# Mutating a minibinder against a bacterial thermonuclease family protein

The target was a thermonuclease family protein from bacteria.

Target sequence: MEVLYKNTRIKIRLAHIDCPEKRSAQPFNKEAKITLSNLCFGQMVTVEGEKYDRYQRLIAVIINHKKQNVNKEMIKAGMAWHFKKYSKDTDYAELELTARKNRIGLWKDANAVEPWLWRKPKR

Starting binder sequence: NPPKYLVYSLYDELDDDKINEMIAAGRKIVETVPDPADREAFRRELQAIIDFYDATGDLEETERRLLALYAKVGEILQ

Co-folded model of the target and the binder:
């Protein structure tokens, strides 16, 4: 995701979450993009984050104009995983468990594979 | 007043898909401009950028022009 502040472009990685992989055509990648688009595309947002990853992306939480936490809304919609390797936030964990229990979005698929496992080469 | 950021792309790669997405973001943000004369001027500027892209296919220059348009609109909205 890319955002603009005045004349400065910033690449964003959504903190706490991981979405279905577009590049490998992971199931639900298009649905996740549509959901994210409805939440924040073409809008002015608040960006909360201070750290960059090794790919020069700002690790951030996005707050949209309706004051929704976009990262949490993606989990609630069943369009992202709580990325437990990099996040110990219990709110995200609980939101994911609720989405799983209610079979929301990607959780309708009993064979859902986490994006970080999906990225691994099959050998 | 926390700083506000425009979400103009969900893609990482500069390609035709990203340019089309950035054009769509431009349409959305231009329609939020309160003053009708400013809004129409920005619509014309956006259309000129679209016409340039359609004529040249130049990804880097089109992206540069779109980012410049967003910066101008952002100044008006603040």
């Amino acid at each position: 995701m890319e955002v603009l502040y005045k004349n400065t472009r910033i690449k964003i990685r959504l903190a706490h979450i991981d979405c279905p992989e577009k590049r490998s055509a992971q199931p639900f990648n298009k649905e996740a993009k549509i959901t994210l688009s409805n939440l924040c595309f073409g809008q002015m947002v608040t960006v909360e984050g201070e750290k960059y990853d090794r790919y020069q992306r700002l690790i951030a939480v996005i707050i949209n104009h309706k004051k929704q936490n976009v990262n949490k809304e993606m989990i609630k919609a069943g369009m992202a995983w709580h990325f437990k390797k990099y996040s110990k936030d219990t709110d995200y964990a609980e939101l994911e468990l609720t989405a799983r229990k209610n079979r929301i979005g990607l959780w309708k698929d009993a064979n859902a594979v986490e994006p970080w496992l999906w990225r691994k080469p099959k050998r | 007043n926390p700083p506000k950021y425009l979400v103009y792309s969900l893609y990482d790669e500069l390609d035709d898909d990203k340019i089309n997405e950035m054009i769509a973001a431009g349409r959305k943000i231009v329609e939020t401009v309160p003053d009708p004369a400013d809004r129409e001027a920005f619509r014309r500027e956006l259309q000129a950028i679209i016409d340039f892209y359609d004529a040249t296919g130049d990804l880097e220059e089109t992206e540069r022009r779109l980012l410049a348009l967003y910066a101008k609109v952002g100044e008006i909205l603040q």

Every structure and outcome here came from computational prediction, and nothing was measured in a laboratory.

## L6->F

Binder L6, in strand 1, shared a backbone hydrogen bond with target L4 and lay against target G42 and M44. With L6->F, the variant was predicted to outperform the starting design by a wide margin. It became the template, the best design so far and the base for further mutations.

The phenylalanine kept those contacts and also reached target Q43, while binder I29 lost touch with target M44. A broad, flat ring probably covered this stretch of target strand more fully than leucine could.

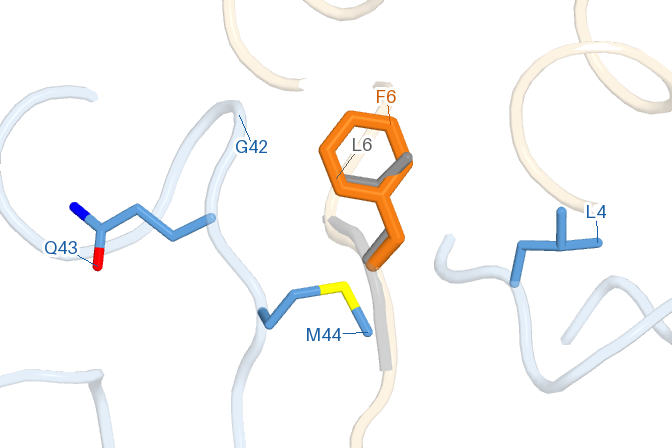
L6->F beside target L4, G42, Q43 and M44, with the old side chain gray, the new one orange and target residues blue. Dashes in these pictures mark polar contacts in a single prediction; the description keeps to bonds found in a majority of the models.

## E63->R

Binder E63, in helix 3, formed a salt bridge with target R9 but also sat near the negative target E2. In the prediction, the E63->R variant performed on par with the template and was not kept.

Arginine gave up the bridge and placed a positive charge near target R9, against which binder Y8 and L67 now rested. The gains and losses may have cancelled.

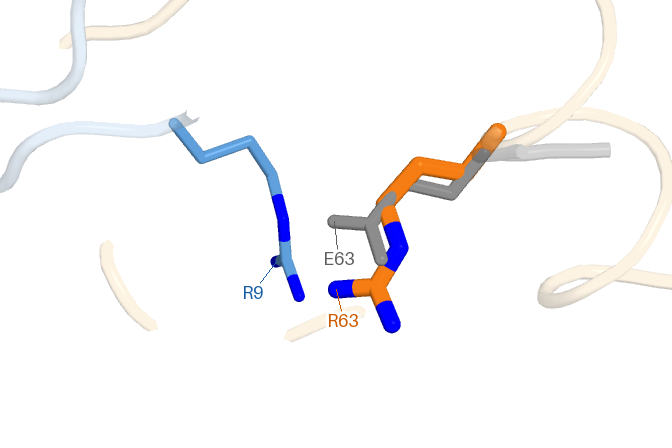
E63->R beside target R9.

## L67->F

Binder L67, in helix 3, leaned on target L4. If tested, L67->F was expected to come out far behind the template, so leucine stayed.

The ring touched both target L4 and R9, and the contacts offered no clear cause for the drop. Phenylalanine may have been too bulky for this space: touching more residues need not mean fitting better.

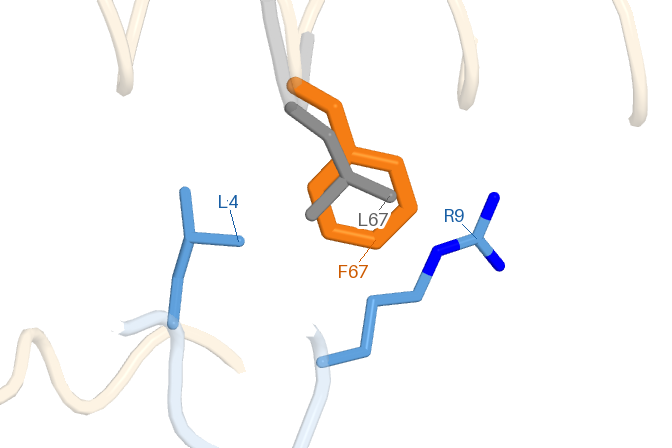
L67->F beside target L4 and R9.

## K28->Y

Binder K28, in helix 1, lay against target F41 and G42. Making K28->Y left predicted binding about where it was, and the template was unchanged.

Tyrosine met the same residues. Its ring apparently offered no more than the hydrocarbon stem of lysine already supplied.

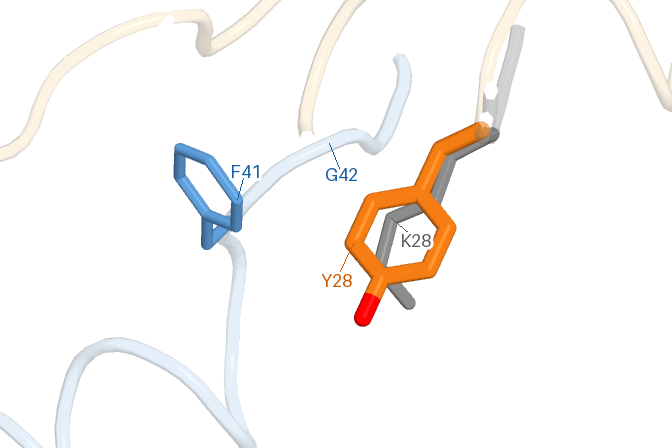
K28->Y beside target F41 and G42.

## F6->M and A71->V

Binder F6 covered target G42, Q43 and M44, while binder A71, in helix 3, only grazed target L4, K6 and N7. Together, F6->M and A71->V were predicted to underperform the template badly, and neither was retained.

Methionine preserved the backbone bond to target L4, but its packing shrank to M44 alone. Valine settled against target N7. Losing the ring was a plausible cause, although the two mutations were not tried separately.

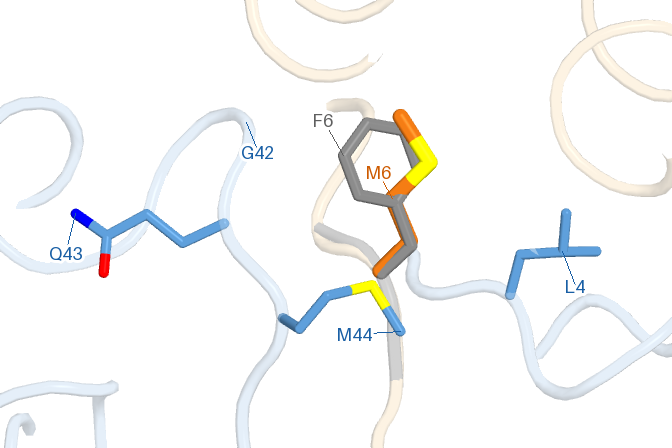
F6->M beside target L4, G42, Q43 and M44.

## E13->I

Binder E13 sat in a loop and had no lasting contact with the target. The E13->I variant performed much like the template in the model and was set aside.

Isoleucine reached target R23. A nonpolar touch on a flexible, charged loop residue probably buried too little surface to matter.

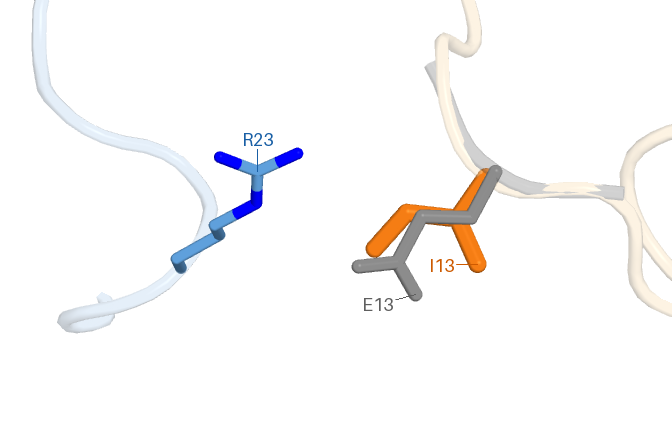
E13->I beside target R23.

## E21->Q

Binder E21, in helix 1, made a salt bridge with target K33 and rested on target F41. The prediction put E21->Q about level with the template, which kept its glutamate.

Glutamine held on to target F41 but lost the bridge. Target K33 gained a hydrogen bond with the backbone of binder L10 and parted from binder Y11. Either the bridge was worth little or the new bond made up for it.

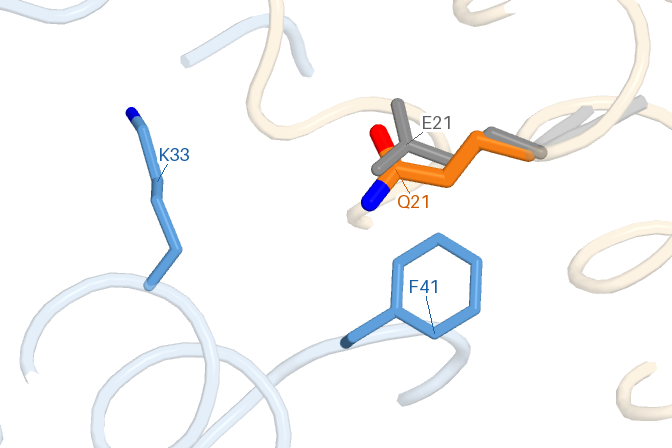
E21->Q beside target K33 and F41.

## E63->Q

Binder E63 was attracted by target R9 and repelled by target E2. When E63->Q removed its charge, predicted binding hardly moved, and the mutation was not adopted.

Glutamine only brushed target R9, while binder Y8 and L67 came into contact with that arginine. With negative, positive and neutral side chains all faring alike, charge at position 63 seemed unimportant.

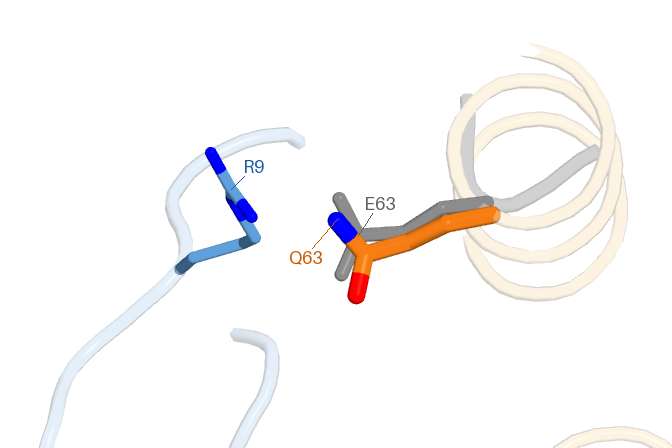
E63->Q beside target R9.

## A25->F

Binder A25, in helix 1, set its methyl group against target F41. The computed standing of A25->F was far below the template's, so alanine remained.

The new ring touched target F41 and G42, and contacts appeared elsewhere, including a salt bridge from binder D15 to target K22. However, binder F6 lost target G42 and Q43, and binder L67 lost target L4. The large side chain probably acted as a wedge, displacing more useful packing.

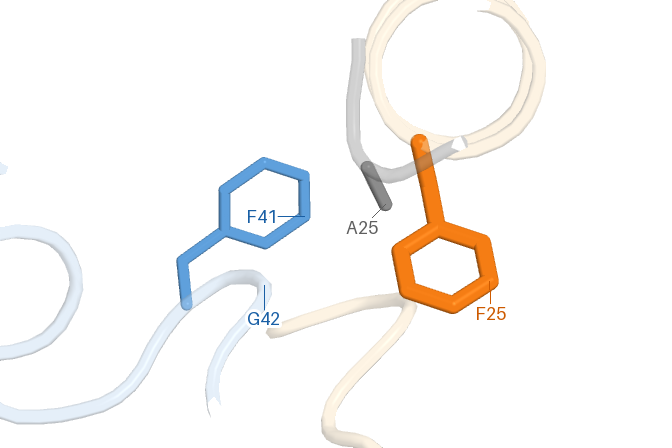
A25->F beside target F41 and G42.

## F6->L and Y11->F

Binder F6 spanned target G42, Q43 and M44, and the binder's loop residue Y11 lay against target K22 and K33. The variant combining F6->L and Y11->F performed far worse than the template in the prediction and was dropped.

Leucine no longer reached target Q43, whereas F11 kept the tyrosine's contacts. Leucine alone had already ranked far below phenylalanine at position 6, so that reversal was the likelier cause.

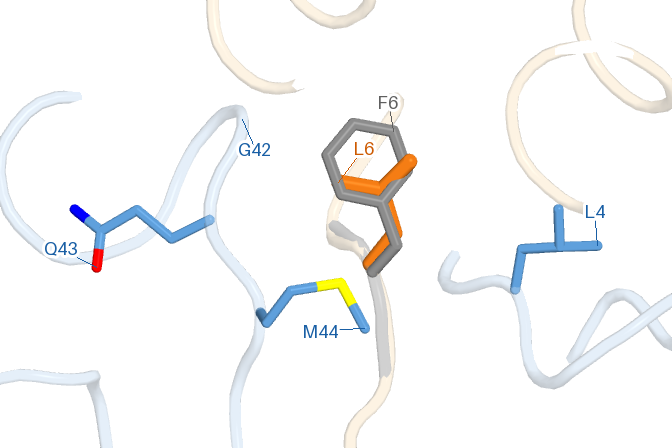
F6->L beside target L4, G42, Q43 and M44.

## S9->R

Binder S9, at the end of strand 1, paired its backbone with that of target E2. If tested, S9->R was expected to trail the template by a long way, and serine was kept.

The arginine retained the backbone bond and formed a salt bridge with target E2, but came close to the target's own R9. Binder K18 lost its bridge to E2 and lay near target K22 and K33, while binder K4 lost a hydrogen bond to target T46. The new charge seemed to displace an existing partner and add repulsion.

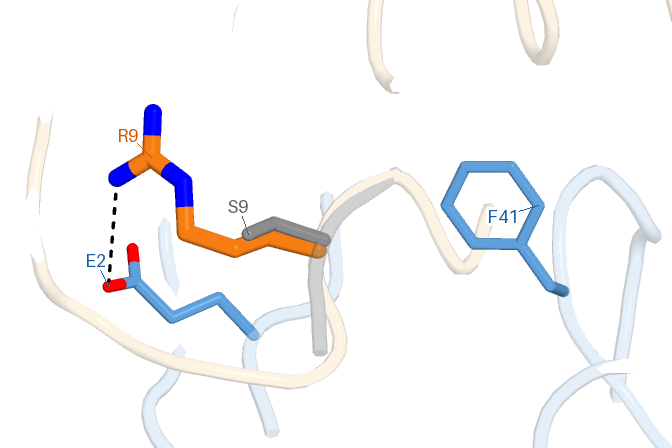
S9->R beside target E2 and F41.

## A25->M

The small binder A25 sat directly against target F41. Making A25->M sent predicted binding sharply down, and the template stayed as it was.

Methionine touched target F41 and G42, but binder A24 and K28 came away from F41, and binder F6 from target Q43. Even a flexible side chain appeared too large for the space that alanine occupied.

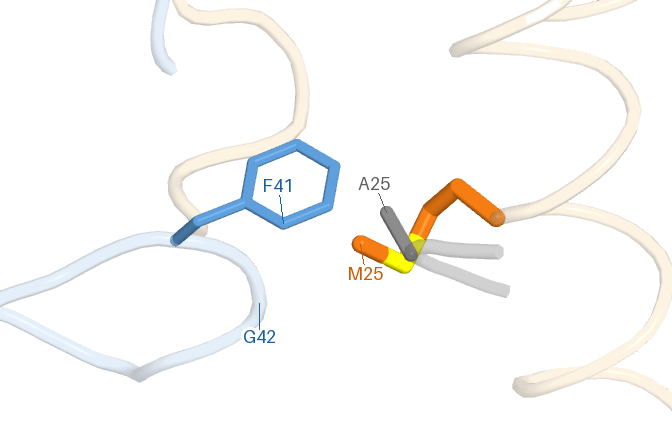
A25->M beside target F41 and G42.

## V7->L

Binder V7, in strand 1, nestled among target M1, V3, C40, F41 and V45, with its backbone bonded to target G42 and Q43. V7->L was predicted to roughly match the template and was not carried forward.

Leucine reproduced all of these contacts. This hydrophobic pocket seemed to accept an extra carbon without rewarding it.

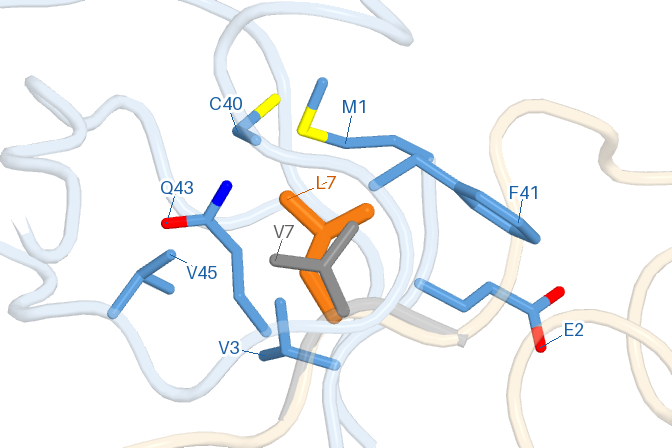
V7->L among target M1, E2, V3, C40, F41, Q43 and V45.

## K18->S

Binder K18, in helix 1, formed a salt bridge with target E2 despite lying near the positive target R9. As modelled, the K18->S variant performed far worse than the template, so lysine stayed.

Serine made no sustained contact with the target. The missing bridge was the likely cause, a reading consistent with S9->R, which had also separated binder K18 from target E2.

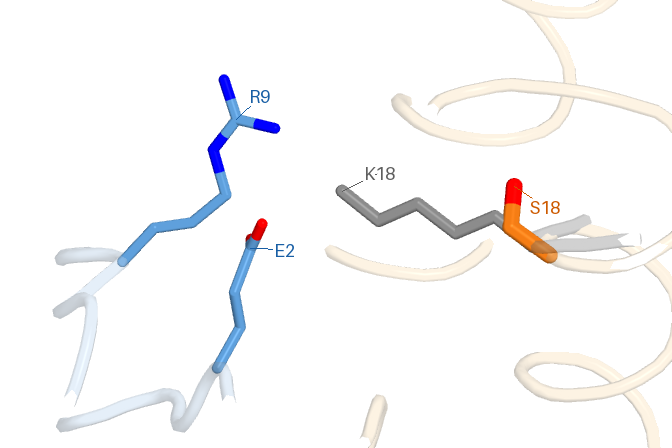
K18->S beside target E2 and R9.

## Y11->S

Binder Y11 rested its ring against target K22 and K33. The prediction placed Y11->S ahead of the template, and this variant became the new template.

Serine only skimmed target E2 and K33, so added contact did not explain the gain. A small polar residue may have suited these charged surroundings better, or let the binder's loop settle more easily.

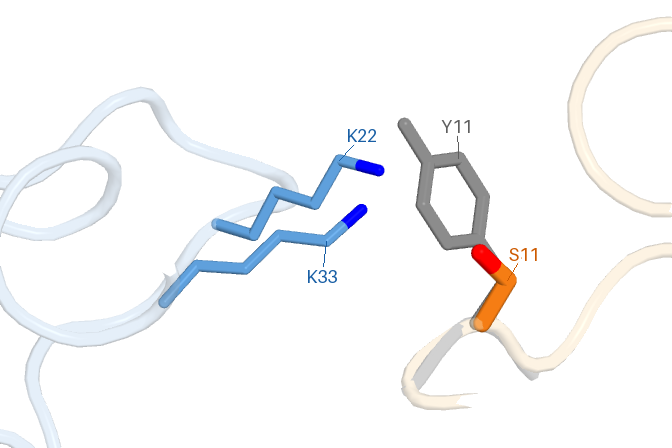
Y11->S beside target K22 and K33.

## L10->F and Y70->F

In this template, the binder's loop residue L10 touched target M1, K33, L36, S37 and F41, and binder Y70, in helix 3, lay on target L4. Making L10->F and Y70->F together raised predicted binding, and both entered the template.

F10 kept the leucine's contacts and extended to target C40, while F70 drew back to a faint touch on target L4. Binder K28 traded its contact with target G42 for a hydrogen bond to the backbone of target F41, and binder I29 met target Q43 and M44. Fuller occupation of the largely hydrophobic patch around F10 was a plausible reason, but neither mutation could be credited alone.

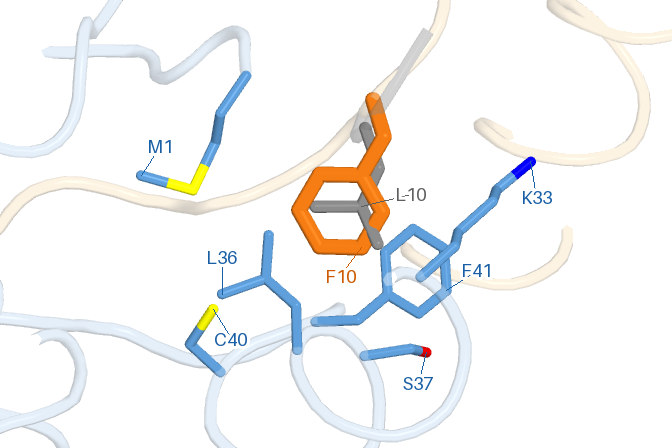
L10->F among target M1, K33, L36, S37, C40 and F41.

## P3->I and A25->E

Binder P3, in the loop before strand 1, touched target Y5, and binder A25 faced target F41. P3->I with A25->E was predicted to fall far short of the template, and both were discarded.

Isoleucine kept the contact with target Y5. Glutamate left target F41 and scarcely reached target S37 and G42. Binder F6 lost target G42 and Q43, and binder V7 lost target F41. A larger, charged residue at position 25 probably disturbed this packing, in line with the other mutations there, though P3->I may have contributed.

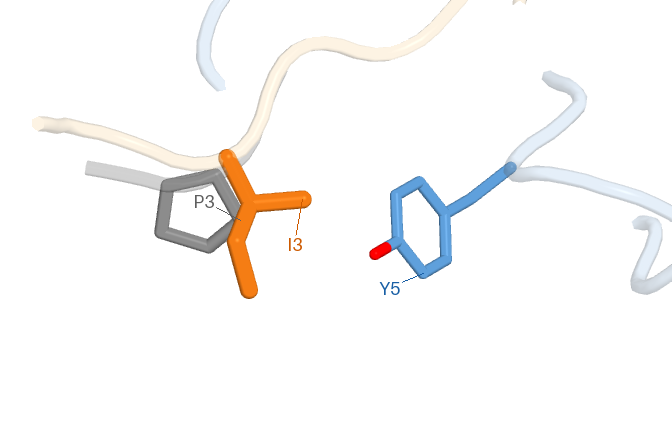
P3->I beside target Y5.

## What this target wants from a binder

The best design carried L6->F, L10->F, Y11->S and Y70->F. It ranked far above the start, and its interface was predicted with confidence.

Final binder sequence: NPPKYFVYSFSDELDDDKINEMIAAGRKIVETVPDPADREAFRRELQAIIDFYDATGDLEETERRLLALFAKVGEILQ

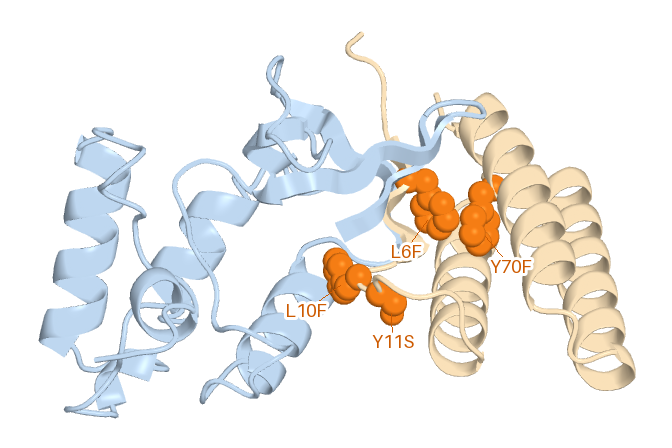
The final complex, with the target pale blue, the binder pale orange and side chains that differ from the start as orange spheres.

The modelled interface rested on binder residues 5 to 9, a strand whose backbone bonded to target E2 and L4 on one side and to G42, Q43 and V45 on the other. Binder Y5 and Y8 packed broadly there but were never varied. The predictions favored phenylalanine at binder position 6, over target G42 to M44, and accepted either valine or leucine at position 7. In the following loop they favored serine over tyrosine at 11, and phenylalanine at 10, at least alongside phenylalanine at 70. In helix 1 they favored lysine at 18, paired with target E2, and the small alanine at 25, close against target F41.

Binder positions 13, 21, 28 and 63 tolerated the mutations tried, even where a salt bridge was lost. The changes to avoid, according to the predictions, were a larger residue at 25, phenylalanine at 67, arginine at 9, and loss of either the ring at 6 or the lysine at 18.